The starting design is a 67-residue minibinder that lays its second and third helices against a mostly helical surface of NusB, a transcription antitermination factor from Bacillota. Every structure and binding effect described here is predicted by computation; none has been measured at the bench.

Target sequence: MEISRNKQHDYAFQVIYSFLILETCKVTIDFQKIIELIYDEPYDEIDVFSKELLIDSLKYQNIIINFVEKYLKNWRFNRLNYCSQAILILSLAEYYYMKDVDKAVIINIAVKLAKKYAGENDYRFINGVLDNCLKENGRIE

Starting design: MKKKYTEEDVEEFLEKFVNSGRPVTADGLADYFLENVLDVDDFEDEKFLAEFIANVAKLFFKEYFEK

Predicted structure:
Amino acid sequence: MEISRNKQHDYAFQVIYSFLILETCKVTIDFQKIIELIYDEPYDEIDVFSKELLIDSLKYQNIIINFVEKYLKNWRFNRLNYCSQAILILSLAEYYYMKDVDKAVIINIAVKLAKKYAGENDYRFINGVLDNCLKENGRIE
Amino acid sequence: MKKKYTEEDVEEFLEKFVNSGRPVTADGLADYFLENVLDVDDFEDEKFLAEFIANVAKLFFKEYFEK
């Protein structure tokens, strides 16, 4: 049974957040196992939207990071807190690689996640970054 | 040396984090992991460290952001 789109975004955030911490620890990461743990489901039973979003986030992570850094004005991406890193990766993956929803929807999702999981003021920062880097008809490359 | 973990270990780690004096936030937890999870050589298999971190995060989000 498919969980709600809001739950799909919440779990996807938790997976990417966990993955970023694990990358910092420099361990070999079984991404599929992390997904199964967070969703509490076997991978084959997880919905297609979640799988596509997470696969695109992982596959295009470095391209997304390099792109976002152009809009961070003297900040490196790795200096952002992990919540902001996860939200930005997820948002650009959905916008540029899944292409199912427009810019305003992506920003609303990101701000909702930031208000829930991040510290005070983070959602304004994320809103500003996404407003600049989500280009109508743009390409991330 | 090398470790496996139990559900009890996950609960204990999260409890120690919450009682650590750090902000009880996702970023506080991330910092706590980096300071208190030993390097990969302390686990029997690298996958156990990854699973441990994911399970602690899952419990944290469940306990503090959903109920």
């Amino acid at each position: 049974m498919e969980i709600s789109r809001n739950k799909q975004h919440d779990y996807a955030f938790q997976v990417i957040y966990s993955f970023l911490i694990l990358e910092t620890c420099k361990v070999t990461i079984d991404f599929q196992k992390i997904i199964e743990l967070i969703y509490d489901e076997p991978y084959d039973e997880i919905d297609v939207f979640s799988k596509e979003l997470l696969i695109d986030s992982l596959k295009y992570q470095n391209i997304i990071i390099n792109f976002v850094e152009k809009y961070l004005k003297n900040w490196r991406f790795n200096r952002l807190n992990y919540c902001s890193q996860a939200i930005l990766i997820l948002s650009l993956a959905e916008y540029y690689y899944m292409k199912d929803v427009d810019k305003a929807v992506i920003i609303n999702i990101a701000v909702k996640l930031a208000k829930k999981y991040a510290g005070e003021n983070d959602y304004r920062f994320i809103n500003g970054v996404l407003d600049n880097c989500l280009k109508e008809n743009g390409r991330i490359e | 040396m090398k470790k496996k973990y139990t559900e009890e270990d996950v609960e204990e780690f999260l409890e120690k984090f919450v009682n650590s004096g750090r902000p009880v936030t996702a970023d506080g937890l991330a910092d706590y992991f980096l300071e208190n999870v030993l390097d990969v050589d302390d686990f029997e298999d690298e996958k156990f460290l990854a699973e441990f971190i994911a399970n602690v995060a899952k419990l944290f989000f469940k306990e503090y952001f959903e109920k």

The binder's helix 2 rests on the target's Tyr17, Ile21, Thr24 and residues 81 to 83. Helix 3 runs from the target's Val27 and Thr28, past Leu22 and Leu37, to an aromatic patch of Phe13, Tyr17 and Tyr117. Each step makes substitutions in the template, meaning the best design so far, and is judged against it. Substitutions always refer to the binder.

Step 1 combines p.Glu51Asp and p.Phe61His, both in helix 3. Glu51 lies against the target's Lys33 and Leu37, while Phe61 sits among its Phe13, Gln14, Tyr17 and Tyr117. Predicted affinity decreases, and the template stays. The variant has no reliable docked position, so its contacts cannot be read. A shorter acid may not reach its partners, and polar histidine may suit the aromatic patch poorly, but the two effects cannot be separated.

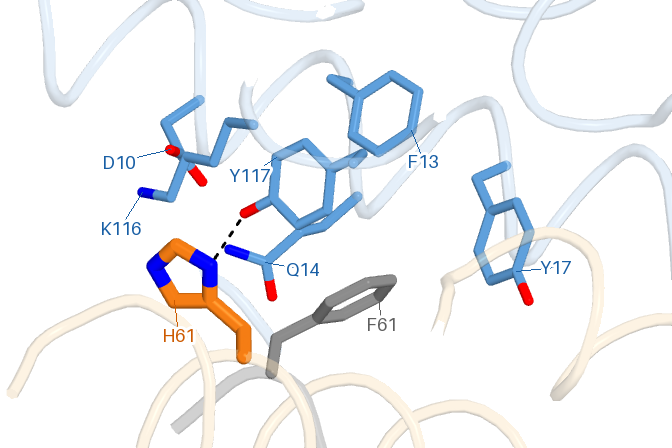
The site of p.Phe61His beside the target's Phe13, Gln14, Tyr17 and Tyr117, with the old side chain gray, the new one orange and target residues blue. The close-ups each come from a single predicted structure, whose polar contacts are dashed; the text counts only contacts that most of the models share.

Step 2 makes p.Leu34Ile and p.Phe65Tyr. Leu34, in helix 2, touches the target's Thr24 and Tyr82; Phe65, in the loop after helix 3, leans on its Lys116 and Tyr117. The result is a predicted gain, and this variant becomes the template. The binder's Ile34 keeps Thr24 but lets go of Tyr82. Tyr65 retains the old packing and adds a hydrogen bond from its backbone to Lys116. That bond may help, although either substitution could be responsible.

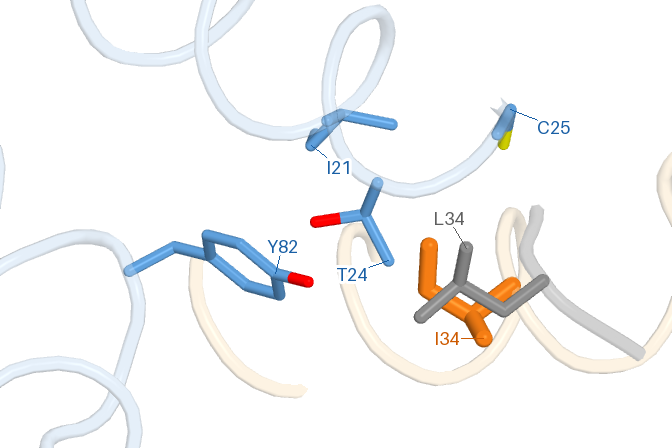
The p.Leu34Ile substitution near the target's Ile21, Thr24, Cys25 and Tyr82.

Step 3 is p.Ala50Gly, which removes a helix 3 methyl group resting on the target's Leu22. Predicted affinity is essentially unchanged, and the template is kept. Gly50 only grazes the target's Leu22 and Val27. Elsewhere, the binder's Ile34 regains Tyr82, while its Ala54 parts from the target's Ile34. The methyl group probably contributes little, or these shifts offset its removal.

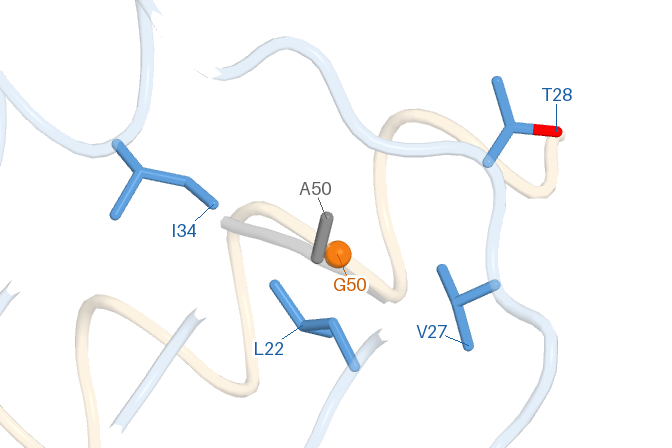
The p.Ala50Gly substitution with the target's Leu22, Val27, Thr28 and Ile34.

Step 4 pairs p.Glu51Val with p.Phe61Tyr, again altering the residue against the target's Lys33 and Leu37 and the ring in its aromatic patch. A large predicted loss follows, and neither is retained. No dependable binding mode emerges. Valine lacks glutamate's charge and is less comfortable in a helix, while tyrosine's hydroxyl needs room and a polar partner. Either could matter, and since position 51 has changed alongside position 61 both times, neither can be singled out.

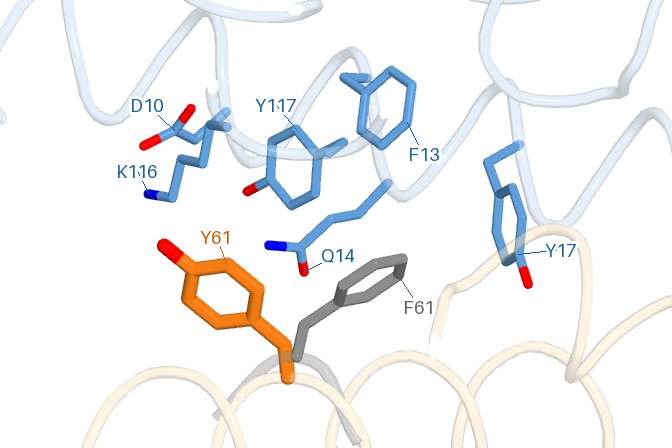
The p.Phe61Tyr variant laid onto the template's pose, near the target's Phe13, Gln14, Tyr17 and Tyr117.

Step 5 introduces p.Asn55Tyr and p.Lys58His in helix 3. Asn55 just brushes the target's Leu37, whereas Lys58 hydrogen-bonds to the Leu37 backbone and forms a salt bridge with the target's Asp40. Predicted affinity falls, so the template stands. Tyr55 now packs against Leu37, His58 bonds to the target's Gln14 and touches its Ile38, and the binder's Ala57 reaches Tyr17. However, both lysine bonds are gone, and Glu51 loses Lys33 and Leu37. Short, mostly neutral histidine is probably a poor substitute for a long positive side chain, though the bulky tyrosine may also shift the helix.

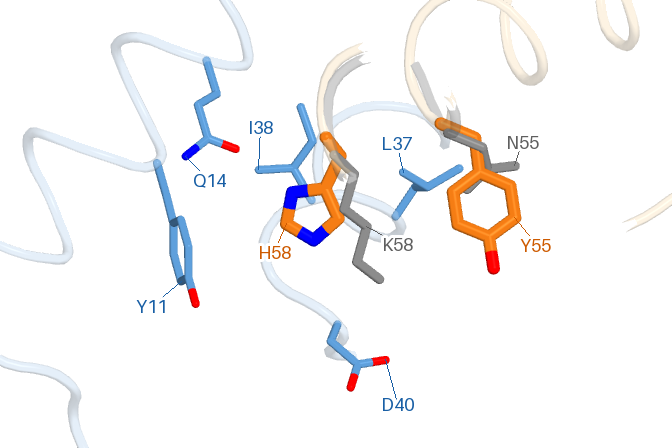
The p.Asn55Tyr and p.Lys58His substitutions facing the target's Gln14, Leu37, Ile38 and Asp40.

Step 6 makes two loop substitutions, p.Val37Ile and p.Tyr65Phe. The binder's Val37 has only a glancing contact with the target's Cys25, and Tyr65 packs against the target's Lys116 and Tyr117, with its backbone bonded to Lys116. The pair gives a predicted loss and is dropped. Ile37 is as marginal as the valine was, and Phe65 keeps the packing without the bond. Together with step 2, this suggests a preference for tyrosine, although neither step changes position 65 alone.

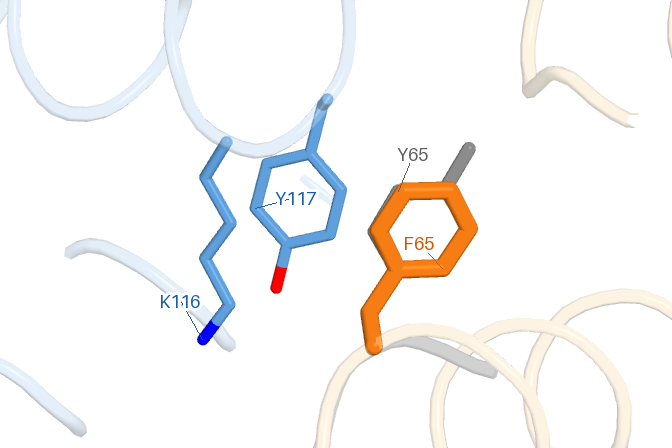
The p.Tyr65Phe substitution beside the target's Lys116 and Tyr117.

Step 7 tries p.Asp27Tyr and p.Glu51Met. Asp27, in helix 2, packs against the target's Asn81 and Cys83, hydrogen-bonding to Asn81 and the Cys83 backbone, close to the like charge of the target's Asp122. Glu51 still lies on Lys33 and Leu37. Here predicted affinity decreases, leaving the template as it is. Met51 preserves the glutamate's packing, but Tyr27 merely rests on Asn81, and the binder's Ala54 loses the target's Ile34. The missing hydrogen bonds are a plausible cost, as is the loss of negative charge near Lys33.

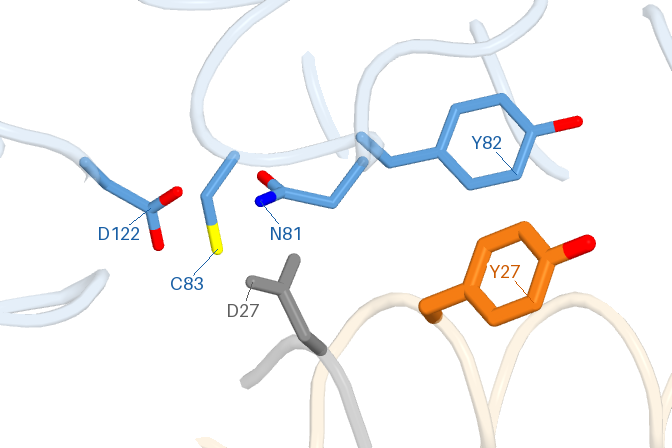
The p.Asp27Tyr substitution with the target's Asn81, Tyr82, Cys83 and Asp122.

Step 8 is p.Ala26Ile alone. Ala26, in helix 2, touches the target's Tyr17 and hydrogen-bonds to it through the binder's backbone. The predicted loss is large, and isoleucine is not adopted. Ile26 keeps that bond and reaches further, to the target's Phe13, Cys83 and Tyr117, and the binder's Ile34 picks up Tyr82. But Asp27 loses its hold on Cys83, and the backbone of the binder's Ala30 no longer bonds to Tyr17. The branched side chain seems to wedge the helix out of position, so added contacts need not mean a better fit.

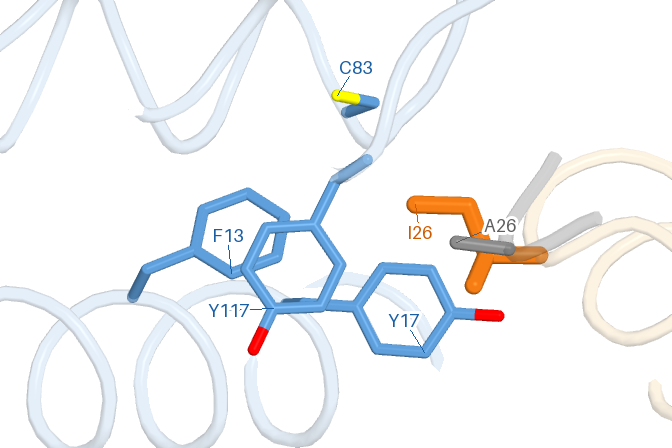
The p.Ala26Ile substitution among the target's Phe13, Tyr17, Cys83 and Tyr117.

Step 9 replaces the same alanine on Tyr17 with p.Ala26Pro. Predicted affinity increases, and the proline variant is the new template. Pro26 keeps the backbone bond and packs against the target's Tyr17, Cys83 and Tyr117, while Asp27 gains a hydrogen bond to the Tyr82 backbone. The compact ring probably fills space that alanine leaves empty without displacing its neighbors as isoleucine does. Proline may also stiffen the local backbone.

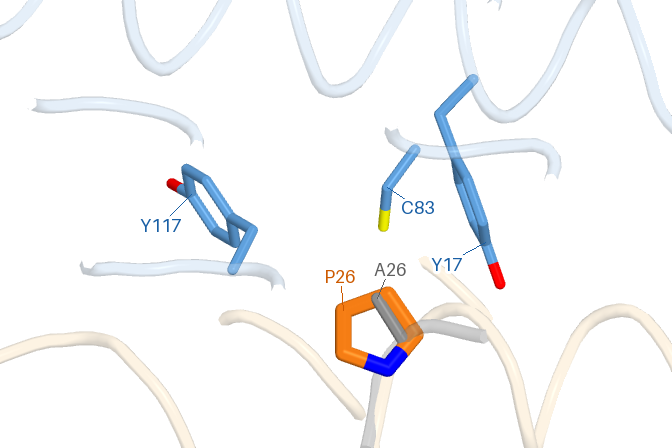
The p.Ala26Pro substitution with the target's Tyr17, Cys83 and Tyr117.

Step 10 combines p.Asp27Glu and p.Ala30Ile. Asp27 bonds to the target's Asn81 and to the backbones of Tyr82 and Cys83. Ala30 nestles among the target's Tyr17, Ile21 and Tyr82, its backbone bonded to Tyr17. Predicted affinity drops sharply, and both are discarded. Glu27 keeps the bonds to the target's backbone but loses the one to Asn81. Ile30 holds Ile21 and Tyr82 but loses Tyr17 entirely, and the binder's Ile53 now meets Ile21. Crowding at position 30 is a reasonable suspect, though the longer acid may share the cost.

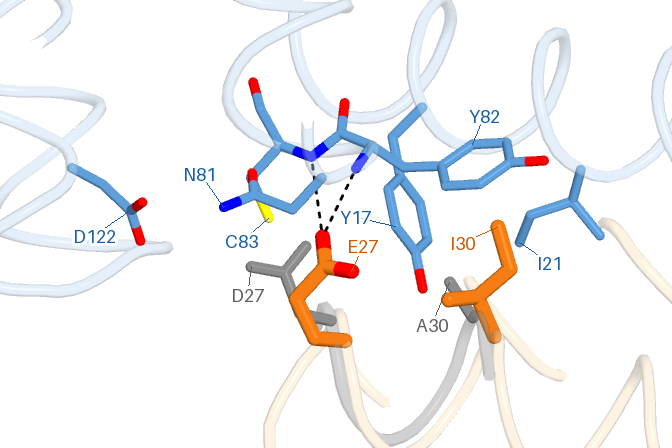
The p.Asp27Glu and p.Ala30Ile substitutions near the target's Tyr17, Ile21, Asn81, Tyr82 and Cys83.

Step 11 makes p.Asp27Gln and p.Lys67Asn. Asp27 has the same bonds to target residues 81 to 83, and Lys67, at the binder's C-terminus, has no persistent partner. There is no appreciable change in predicted affinity, and the template is retained. Asn67 is equally unattached. Gln27 touches Asn81 and keeps only the bond to the Tyr82 backbone. Removing the negative charge near Asp122 may compensate for the bonds given up.

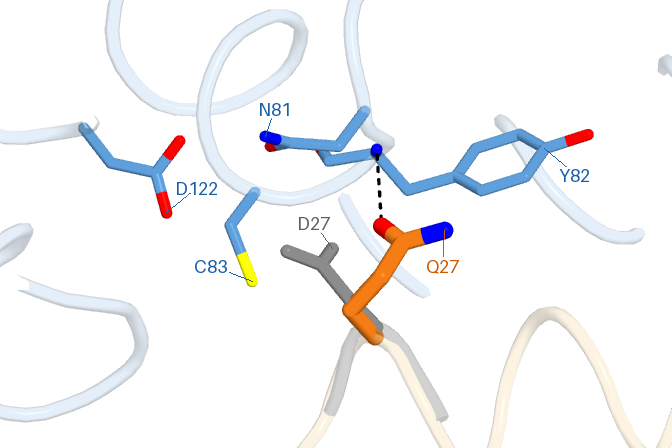
The p.Asp27Gln substitution beside the target's Asn81, Tyr82, Cys83 and Asp122.

Step 12 again replaces that hydrogen-bonding aspartate through p.Asp27Gln, now with p.Glu66Asp. Glu66, in the binder's tail, forms a salt bridge with the target's Lys7. Predicted affinity holds level, so nothing is carried forward. Asp66 preserves the bridge, and Gln27 behaves as before. Position 27 therefore appears to tolerate a neutral side chain that still makes a hydrogen bond.

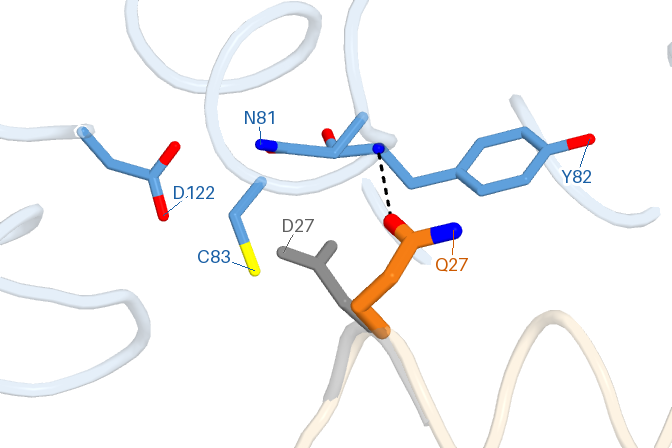
Position 27 with p.Asp27Gln, shown against the target's Asn81, Tyr82, Cys83 and Asp122.

Step 13 pairs p.Pro26Ile with p.Glu66Trp. Pro26 fits against the target's Tyr17, Cys83 and Tyr117, and Glu66 pairs with its Lys7. This brings a large predicted loss, and the template remains. The variant cannot be placed on the target with any certainty. Step 8 suggests that isoleucine at 26 could be sufficient cause. Tryptophan cannot form the salt bridge, but its share is unknown.

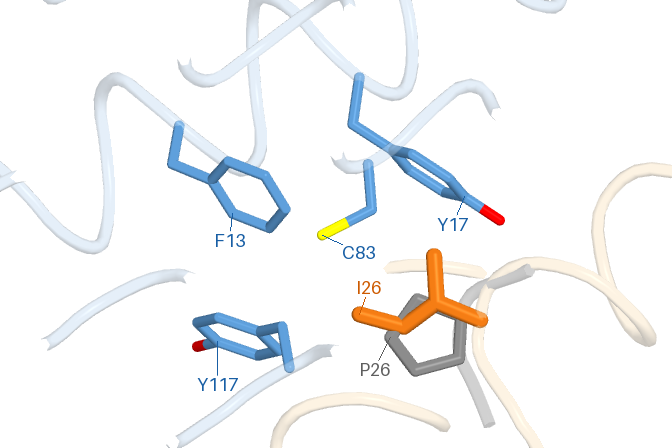
The site of p.Pro26Ile with the target's Phe13, Tyr17, Cys83 and Tyr117.

Step 14 makes p.Pro26Ala and p.Phe61His, changing two residues that both touch the target's Tyr17 and Tyr117. Predicted affinity decreases steeply, and neither is kept. Ala26 retains Tyr17 but gives up Cys83 and Tyr117. His61 retains the target's Gln14 and Tyr117 but loses Phe13 and Tyr17. Undoing the predicted gain of step 9 likely explains part of this, and a smaller, more polar ring at 61 plausibly adds to it.

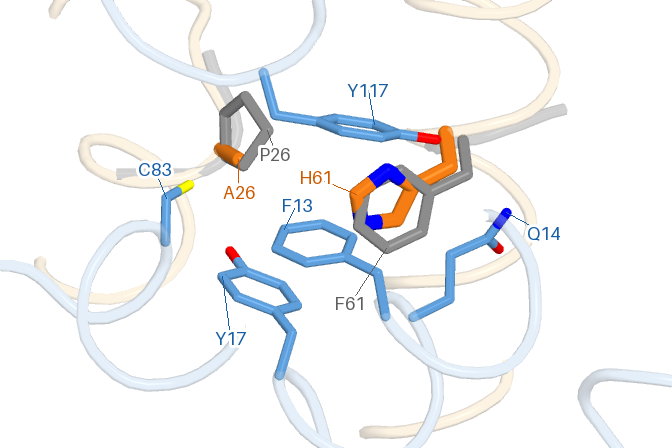
The p.Pro26Ala and p.Phe61His substitutions around the target's Phe13, Gln14, Tyr17, Cys83 and Tyr117.

Step 15 introduces p.Phe33Ile and p.Lys67Asn. The binder's Phe33, in helix 2, rests on the target's Ile21, while Lys67 has no lasting contact. The outcome is a predicted gain, and both enter the template. Ile33 still packs against Ile21, and Asn67 just skims the target's Asp10 and Lys116. These contacts do not explain the improvement. The same asparagine appears in the neutral step 11, which hints at a role for Ile33 without isolating it.

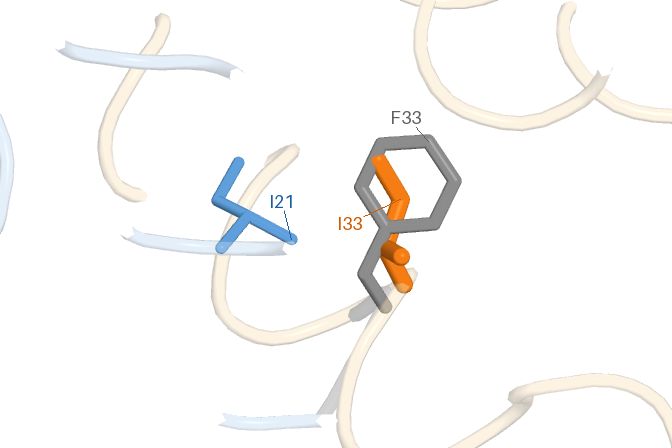
The p.Phe33Ile substitution next to the target's Ile21.

Step 16 combines p.Phe43Ala and p.Ala50Gly. Phe43 is a loop residue with no regular target contact, and Ala50 touches the target's Leu22. Predicted affinity stays about where it is, as does the template. Ala43 remains unengaged, and Gly50 lightly brushes the target's Leu22, Val27 and Thr28. The binder's Glu51 gains a salt bridge to the target's Lys33, while its Glu46 loses its hydrogen bonds to Thr28, changes that may cancel.

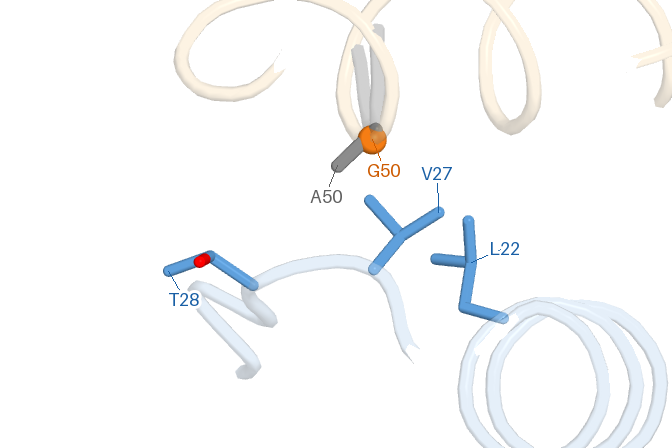
The p.Ala50Gly substitution near the target's Leu22, Val27 and Thr28.

The best design overall is that of step 15, carrying p.Ala26Pro, p.Phe33Ile, p.Leu34Ile, p.Phe65Tyr and p.Lys67Asn. It shows a large predicted gain over the start, and its interface is modelled with confidence. In this model the binder's Ile34 touches both Thr24 and Tyr82, and Tyr65 packs without its backbone bond to Lys116, so that bond is an uncertain explanation for step 2.

Final design: MKKKYTEEDVEEFLEKFVNSGRPVTPDGLADYIIENVLDVDDFEDEKFLAEFIANVAKLFFKEYYEN

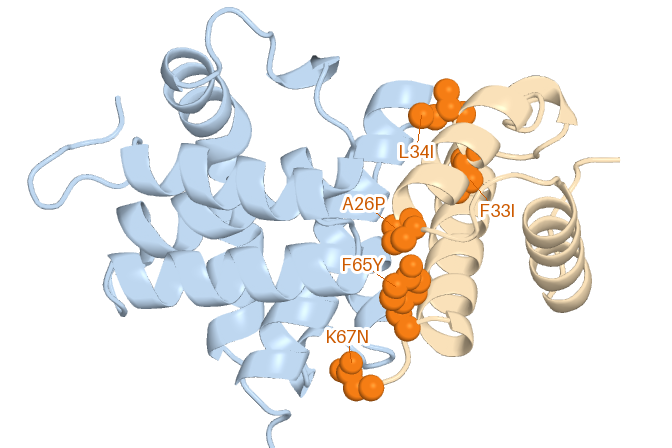
The whole final complex, with the target pale blue, the binder pale orange and the side chains that differ from the start as orange spheres.

For this target, the predictions favor a close, compact fit around its Tyr17. The clearest preference is proline at binder position 26, and isoleucine there is the clearest thing to avoid. The evidence elsewhere comes mostly from paired substitutions. It favors small alanine at 30, aspartate or glutamine at 27 to hydrogen-bond with target residues 81 to 83, and isoleucines at 33 and 34 against the target's Ile21 and Thr24.

Along helix 3 and beyond, the predictions favor glutamate at 51 beside the target's Lys33, lysine at 58 for its Asp40, phenylalanine at 61 in the aromatic patch, and tyrosine at 65 against its Lys116 and Tyr117. Position 50 accepts alanine or glycine, and 66 accepts either acid opposite the target's Lys7. The predictions disfavor variants with more bulk at 30, tyrosine at 27, histidine at 58, or a more polar ring at 61.